An aspartate flanked by leucines, isoleucine and phenylalanines marks a largely helical site on the target, a Complex 1 LYR domain-containing protein from Saccharomycetales. The binder was a 122-residue nanobody, numbered sequentially along its chain. Every structure and binding outcome described here was computed, not measured.

Target sequence: MSTVVEHSAKDVLALYRSFLRNASKFGNYNFRSYFLRKTRDTFRENKNITDKEQIDKFFKQSQLDLAILKRQATISQMYHFDKTVVEKL

Starting nanobody: QVQLQESGGGSVQAGGSLTLSCAASGYTDGSPAMGWFRQAPGKENEGVAAITRLFGFTTYADSVKGRFTISRDNAKDTVYLRMNSLKPEDTAIYYCASILYDDDGRPEYRYWGQGTQVTVSS

Structure prediction before any mutation:
Amino acid sequence: MSTVVEHSAKDVLALYRSFLRNASKFGNYNFRSYFLRKTRDTFRENKNITDKEQIDKFFKQSQLDLAILKRQATISQMYHFDKTVVEKL
Amino acid sequence: QVQLQESGGGSVQAGGSLTLSCAASGYTDGSPAMGWFRQAPGKENEGVAAITRLFGFTTYADSVKGRFTISRDNAKDTVYLRMNSLKPEDTAIYYCASILYDDDGRPEYRYWGQGTQVTVSS
């Protein structure tokens, strides 16, 4: 038995903003640009989905990616800060 | 019910290449990742590579890093394993699996394929 959660346009927007926020935190320009582009392209590819089952599938599939993105963005800020200090010495 | 179907296995000389495919059919339950695993005779099953559904974040076993590439075609609900520079020790039955994570972050392998044989001759 499958359970489908209904998601509003507000929920989709909040998810998109979470991805953008974390992609924007990368200190390295190349990584930041890549993850912002990847976020934009992914949500654009899924923009026209109106079926609530497919929207729910998208939400469920996104949770691991968002968790990894959050962790990698945090690590990027730590290493970016550390490397900048060390590089000047 | 999700069914996973591996294909692309076979025999190849050392240094050769193969590409495995894993096609999912039926209802997909939103599993966040898919992976490839292998079991050689007399050895434990080992994880080879895994990929996330949306952004395609990847991980690889150290023994295959730089030689194998996992990829995904979400439109076809298919995962691939491109294997280059094959060695006799890569000989194994290769399985794909859907990967879920429990509340403690431990992986759970919910659906498995039947496996495809890869044989690499010296």

In the starting model, the nanobody's CDR2 loop hydrogen-bonded to that aspartate, Asp65, through Thr52 and the backbone of Leu54 and Phe55. Each mutant carried several swaps and was compared with the template, the best design up to that point.

## Mutant 1

Binding after R53S+F55W was predicted to be worse than the template's. Binder Arg53 had rested against target Gln61, and Phe55 among target Phe19, Phe35, Lys38, Thr39 and Leu69. The mutant could not be placed reliably, so crowding by tryptophan is only a possible explanation.

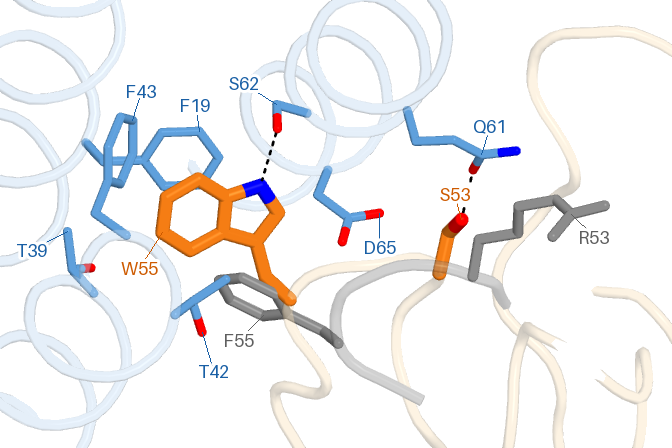
F55W and R53S near target Phe19, Gln61 and Asp65, with old side chains gray, new ones orange and target residues blue. These views use one predicted model apiece and draw its polar contacts as dashes; the discussion ignores those that don't recur across predictions.

## Mutant 2

A50S+G56E+Y101Q appeared to improve predicted binding greatly, and this mutant became the template. The nanobody adopted a different pose. Its Ser50 grazed target Gln72, Glu56 made a backbone hydrogen bond to target Tyr34, and Gln101 met target Ala67, whereas tyrosine had met Leu64. The gain may reflect the overall reseating and cannot be assigned to one swap.

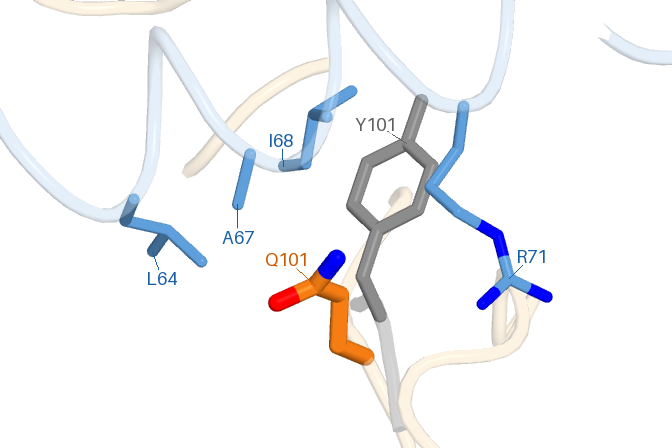
Y101Q near target Leu64 and Ala67, with the old binder laid onto the new pose.

## Mutant 3

In the T52Y+L54S+Q101I mutant, modelled binding was far weaker than in the template. No dependable pose emerged. Binder Thr52 had hydrogen-bonded to target Asp65, and Leu54 had fitted against target Thr42, Phe58, Gln61 and Ser62. Tyrosine may have been too bulky for the first role and serine too small for the second.

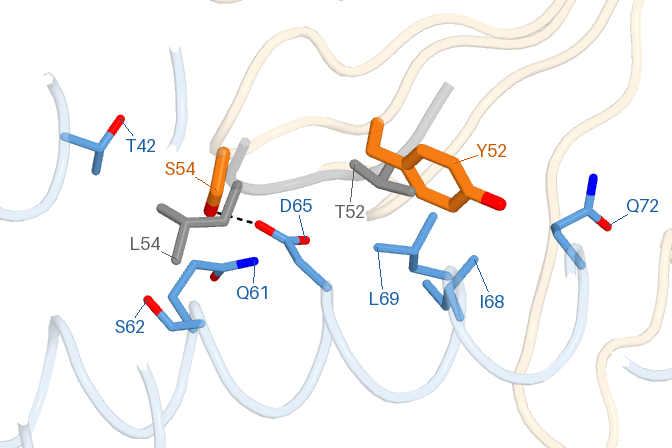
L54S and T52Y near target Thr42, Asp65 and Ile68.

## Mutant 4

Predicted binding after D29Y+F55L+Y109N fell far below the template's, with the pose unresolved. The swaps removed the charge behind binder Asp29's salt bridge to target Lys57. They also removed the Phe55 ring, by then seated among target Phe19, Thr39, Thr42, Phe43, Ser62 and Asp65. Binder Tyr109 had only brushed target Gln72.

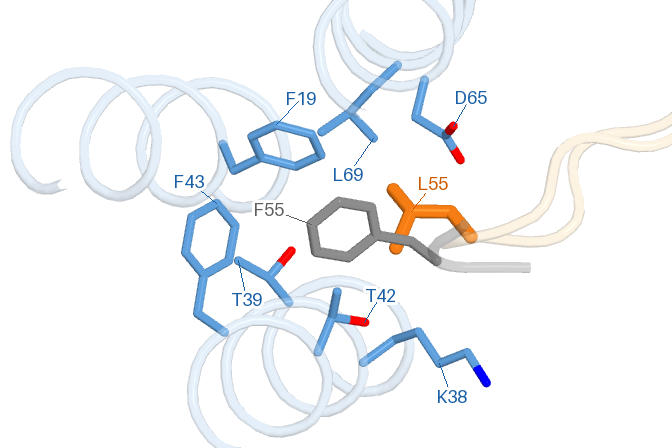
F55L near target Phe19, Thr42 and Phe43.

## Mutant 5

D29P+F57L+G105S appeared to impair predicted binding severely, leaving no credible pose. Proline could not sustain the salt bridge, and leucine replaced a ring lying against target Phe19, Phe35, Lys38 and Leu69. Binder Gly105 had made a backbone hydrogen bond to target Arg71, which may have relied on glycine's flexibility.

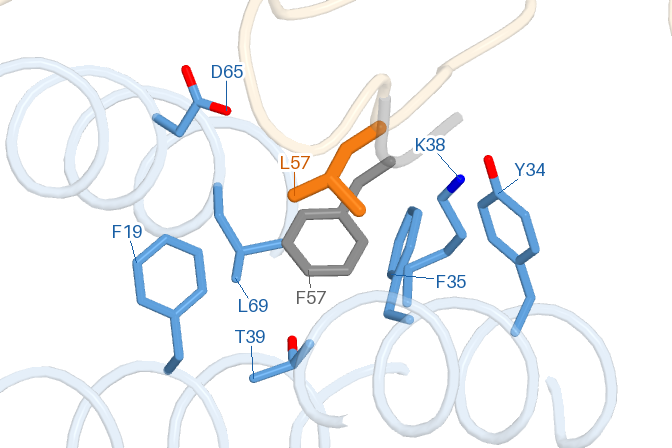
F57L near target Phe19, Phe35 and Leu69.

## Mutant 6

With D29S+F55L+T59N, the computed association was much weaker than the template's, and its geometry was uncertain. The binder again gave up its Asp29 charge and Phe55 ring, this time along with Thr59, which had hydrogen-bonded to target Gln77. Serine and asparagine are polar, but neither can form a salt bridge.

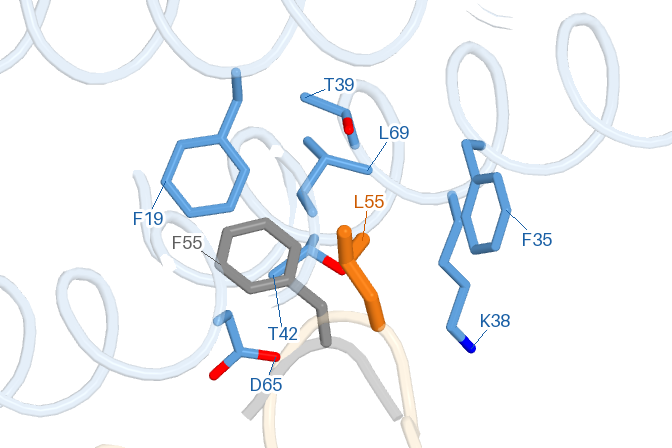
F55L near target Phe19, Thr39 and Asp65.

## Mutant 7

Binding after T52Q+T59S+D104E was expected to be far worse than the template's. The mutant found no settled position. Binder Asp104 had lacked a steady contact and serine kept a hydroxyl at 59, so suspicion falls on glutamine, perhaps too long to reproduce Thr52's bond to target Asp65.

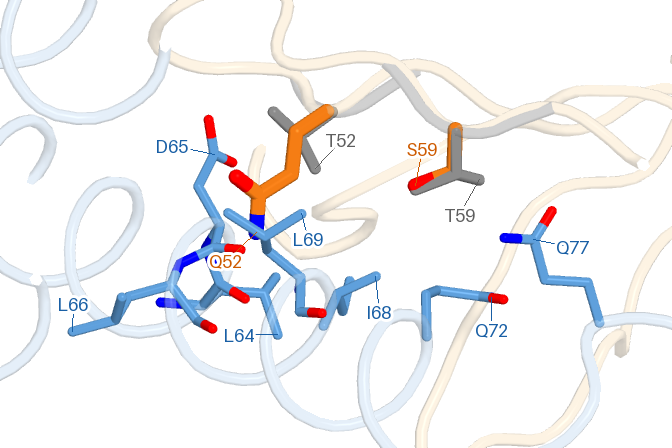
T59S and T52Q near target Asp65 and Gln77, with the mutant laid onto the template's pose.

## Mutant 8

T52V+P107G appeared to weaken modelled binding sharply, and no trustworthy pose resulted. Valine resembles threonine in shape but lacks the hydroxyl suited to target Asp65. Glycine removed the binder's Pro107 ring from target Arg71 and Ile75 and probably loosened CDR3. Either could account for the loss.

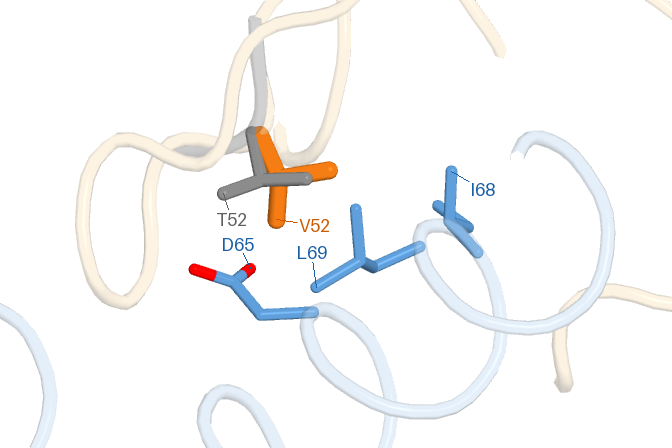
T52V near target Asp65 and Ile68, with the mutant laid onto the template's pose.

## Mutant 9

In the R53N+Q101M+D104N mutant, predicted binding was much weaker than in the template. The pose shifted, and binder Met101 reached target Leu64 as well as Ala67, while Asn104 stayed uninvolved. However, Asn53 only skimmed target Gln61 and Asp65, losing Arg53's backbone hydrogen bond to the latter, and binder Ala33 left target Ile68. These losses apparently outweighed the added hydrophobic contact.

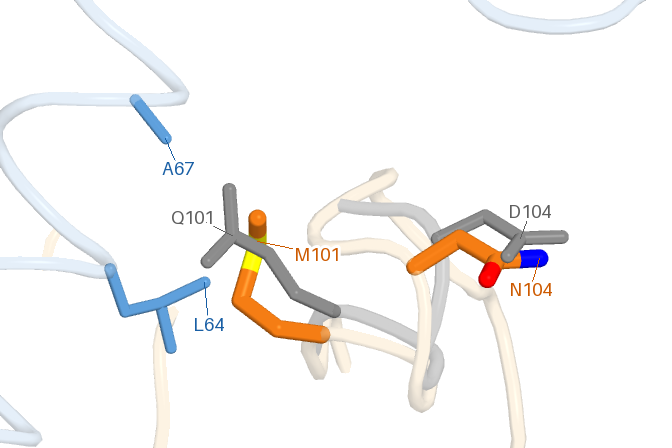
Q101M and D104N with target Leu64 and Ala67, the old binder laid onto the new pose.

## Mutant 10

Computed binding after F55L+Y111W was far poorer than the template's, without a reliable pose. Binder Tyr111 had made no steady contact, so this came closest to testing Phe55 alone. Leucine probably could not match a flat ring against target Phe19 and Phe43, although an effect of tryptophan was not excluded.

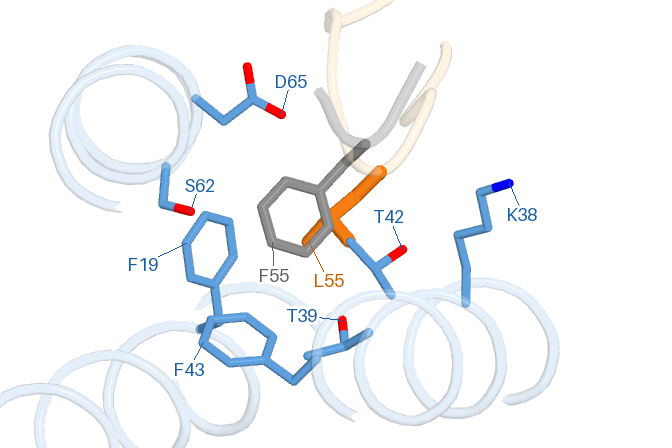
F55L near target Phe19, Phe43 and Ser62.

## Mutant 11

L54N+F55W appeared to reduce predicted binding heavily, and the placement was indeterminate. Asparagine brought a polar amide to the binder position facing target Phe58, while tryptophan enlarged the neighbouring ring. Together with the leucine mutants, this suggested that position 55 needs a particular size and shape.

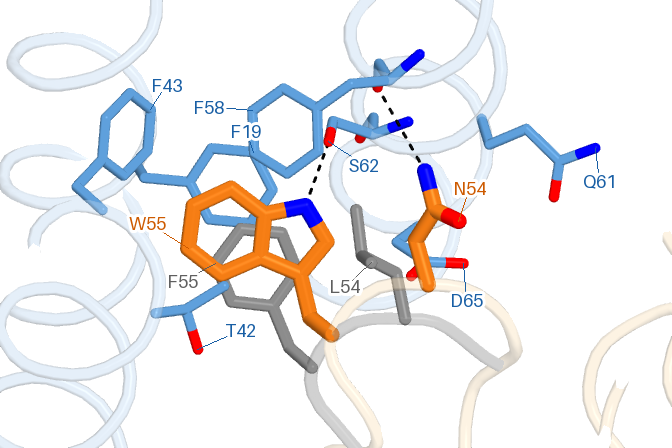
F55W and L54N near target Phe19, Phe43 and Phe58.

## Mutant 12

With F57L+T59Q+Y109I, the modelled interaction was far weaker than the template's. In a shifted pose, binder Leu57 kept target Phe35 and Lys38 but lost Phe19 and Leu69, consistent with a smaller side chain underfilling the site. Binder Gln59 traded the Gln77 hydrogen bond for contact with target Phe26 and Gln72, and Ile109 met target Tyr79. Binder Thr58 lost its hydrogen bonds to target Tyr34, and Gln101 left target Ala67.

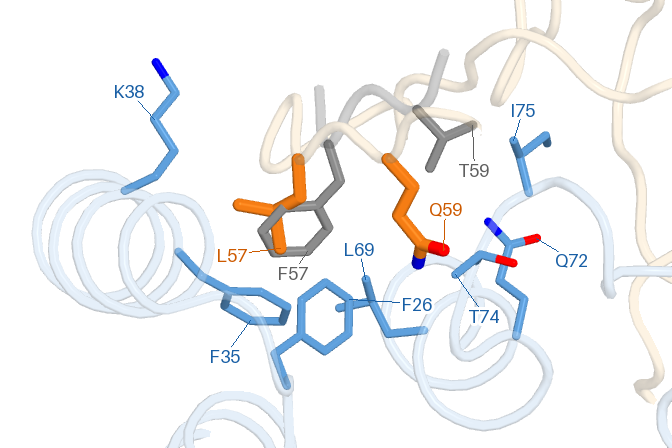
F57L and T59Q near target Phe26, Phe35 and Gln72.

## Mutant 13

Binding after P107I+Y111T was predicted to be better than the template's, and both swaps were carried forward. As the pose shifted, binder Ile107 kept target Arg71 and exchanged Ile75 for Ile68, which binder Ile99 now also reached. The previously unengaged position 111 lightly touched target Val85 and Val86. Binder Gln101 left target Ala67, and Arg106 withdrew from target Arg71. Hydrophobic cover of Ile68 and separation of two positive charges may both have helped.

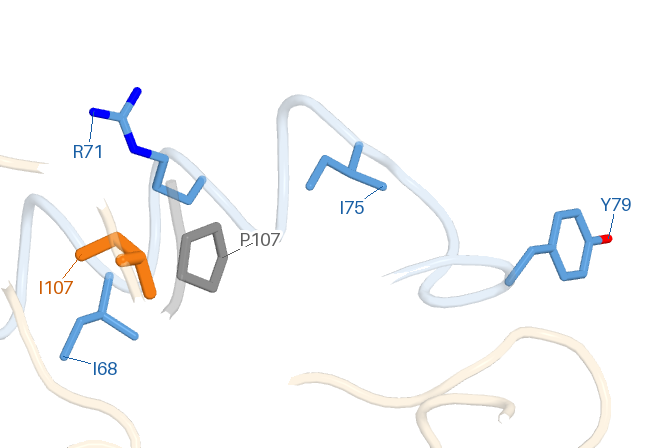
P107I near target Ile68, Arg71 and Ile75.

## Mutant 14

I99V+I107V appeared to impair computed binding greatly against the new template. Both valines still touched target Ile68, but the pose moved and Val107 exchanged target Arg71 for Ala67. Binder Arg53 lost target Gln61, and Tyr109 lost a hydrogen bond to target Gln72. Removing one carbon from each side chain may have upset the fit well beyond these positions.

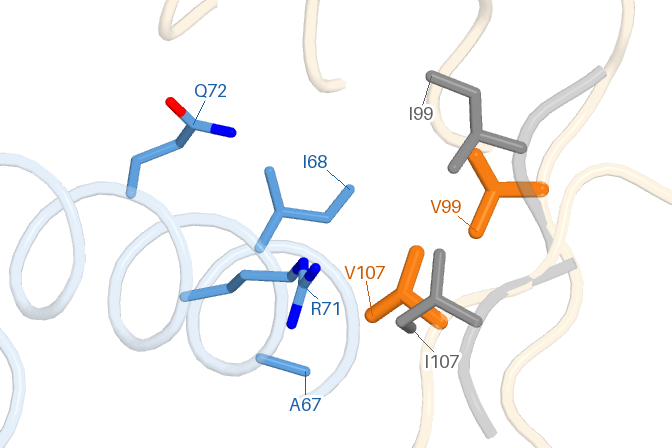
I107V and I99V near target Ala67, Ile68 and Arg71.

## Mutant 15

In the T52V+L54F+F57Y mutant, expected binding was far weaker than in the template, and no pose could be trusted. The binder lost its hydroxyl beside target Asp65, gained bulk beside Phe58 and gained a hydroxyl at the ring facing Phe19 and Leu69. Any of these could have disturbed CDR2.

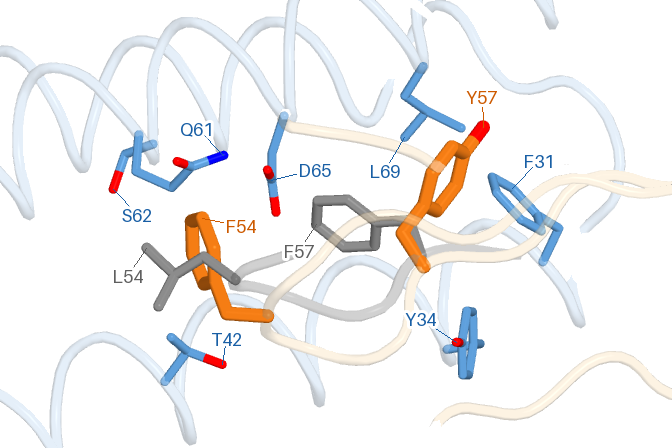
L54F and F57Y near target Thr42, Ser62 and Leu69, with the mutant laid onto the template's pose.

## Mutant 16

Predicted binding after L54I+I99N+Y109F was much worse than the template's, with no clear pose. Isoleucine changed the branching beside target Phe58, and asparagine put a polar group against target Ile68. Phenylalanine kept the ring that had met target Phe81 but could not retain Tyr109's hydrogen bond to target Gln72.

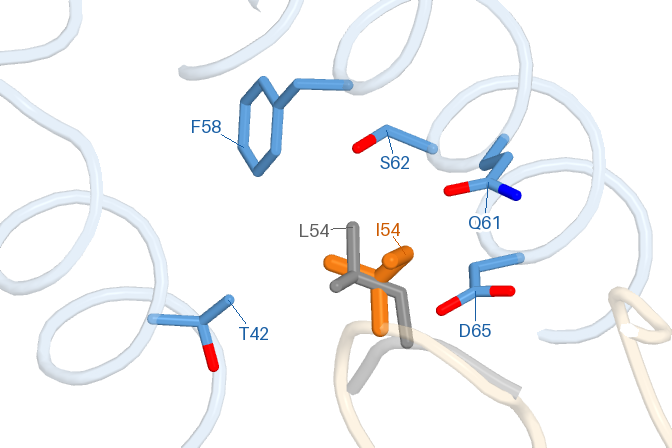
L54I near target Thr42, Phe58 and Gln61.

## Mutant 17

F55N+T58L+Y109T appeared to damage modelled binding badly, leaving the placement uncertain. Binder Thr58 had by then been only marginally in contact with target Phe31 and Tyr34. The likelier cause was replacing two well-engaged rings, Phe55 and Tyr109, with small polar side chains.

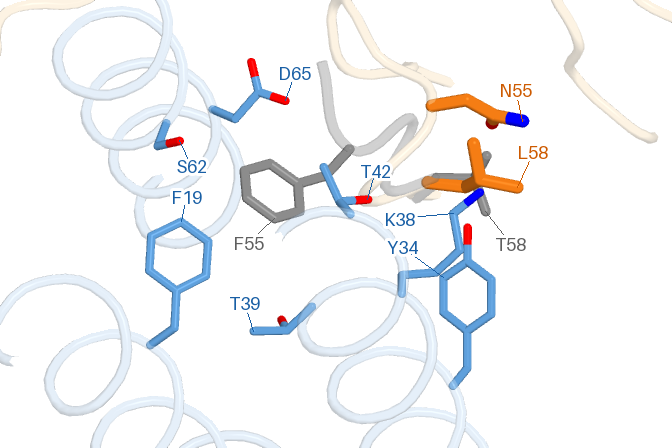
F55N and T58L near target Phe19, Tyr34 and Asp65, with the mutant laid onto the template's pose.

## Mutant 18

With R53S+E56G+R110Q, predicted binding was far weaker than the template's, and no convincing pose was found. Binder Arg110 had no steady partner. Arg53 had lain against target Gln61, and Arg53 and Glu56 had made backbone hydrogen bonds to target Asp65 and Tyr34, respectively. Such bonds need no particular side chain, so the contacts explain the loss only partly.

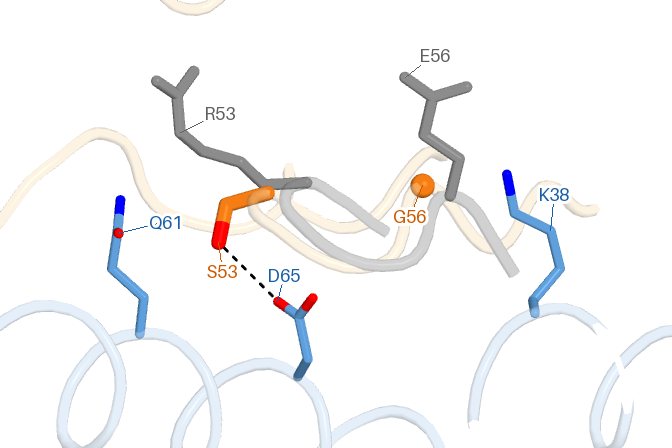
R53S and E56G near target Lys38, Gln61 and Asp65.

## What the target wants

The best design was mutant 13, which carried A50S+G56E+Y101Q+P107I+Y111T. It was predicted to bind far better than the starting nanobody, with moderate confidence in its interface.

Final nanobody: QVQLQESGGGSVQAGGSLTLSCAASGYTDGSPAMGWFRQAPGKENEGVASITRLFEFTTYADSVKGRFTISRDNAKDTVYLRMNSLKPEDTAIYYCASILQDDDGRIEYRTWGQGTQVTVSS

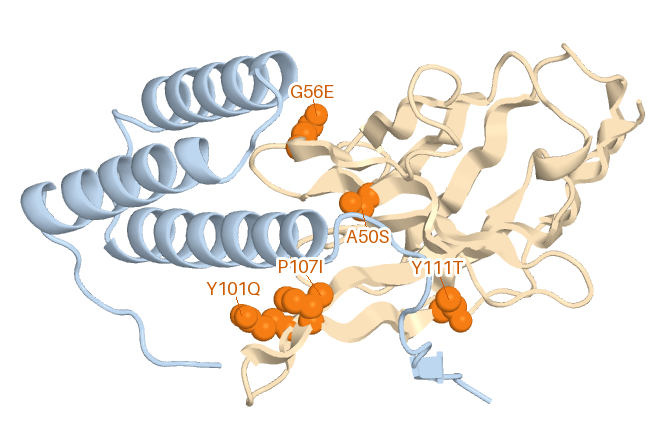
The final complex, with the target pale blue, the binder pale orange and side chains that differ from the start as orange spheres.

The predictions favor a CDR2 loop that surrounds target Asp65 with hydrogen bonds, from a short hydroxyl side chain at binder position 52 and the backbone of 53 to 55. They favor arginine at 53 against target Gln61, leucine at 54 against Phe58, and phenylalanines at 55 and 57 against the patch formed by Phe19, Phe35, Phe43 and Leu69. Glutamate at 56 accompanied a backbone bond to target Tyr34.

Around this core, they favor an acid at binder position 29 for target Lys57, isoleucines at 99 and 107 over Ile68, and tyrosine at 109, whose hydroxyl suits Gln72 and whose ring suits Phe81. They disfavor resizing the CDR2 hydrophobic residues, replacing Thr52, shortening the isoleucines and, more tentatively, bringing positive charge close to target Arg71. Because no swap was tested alone, each preference remains an inference from combined changes.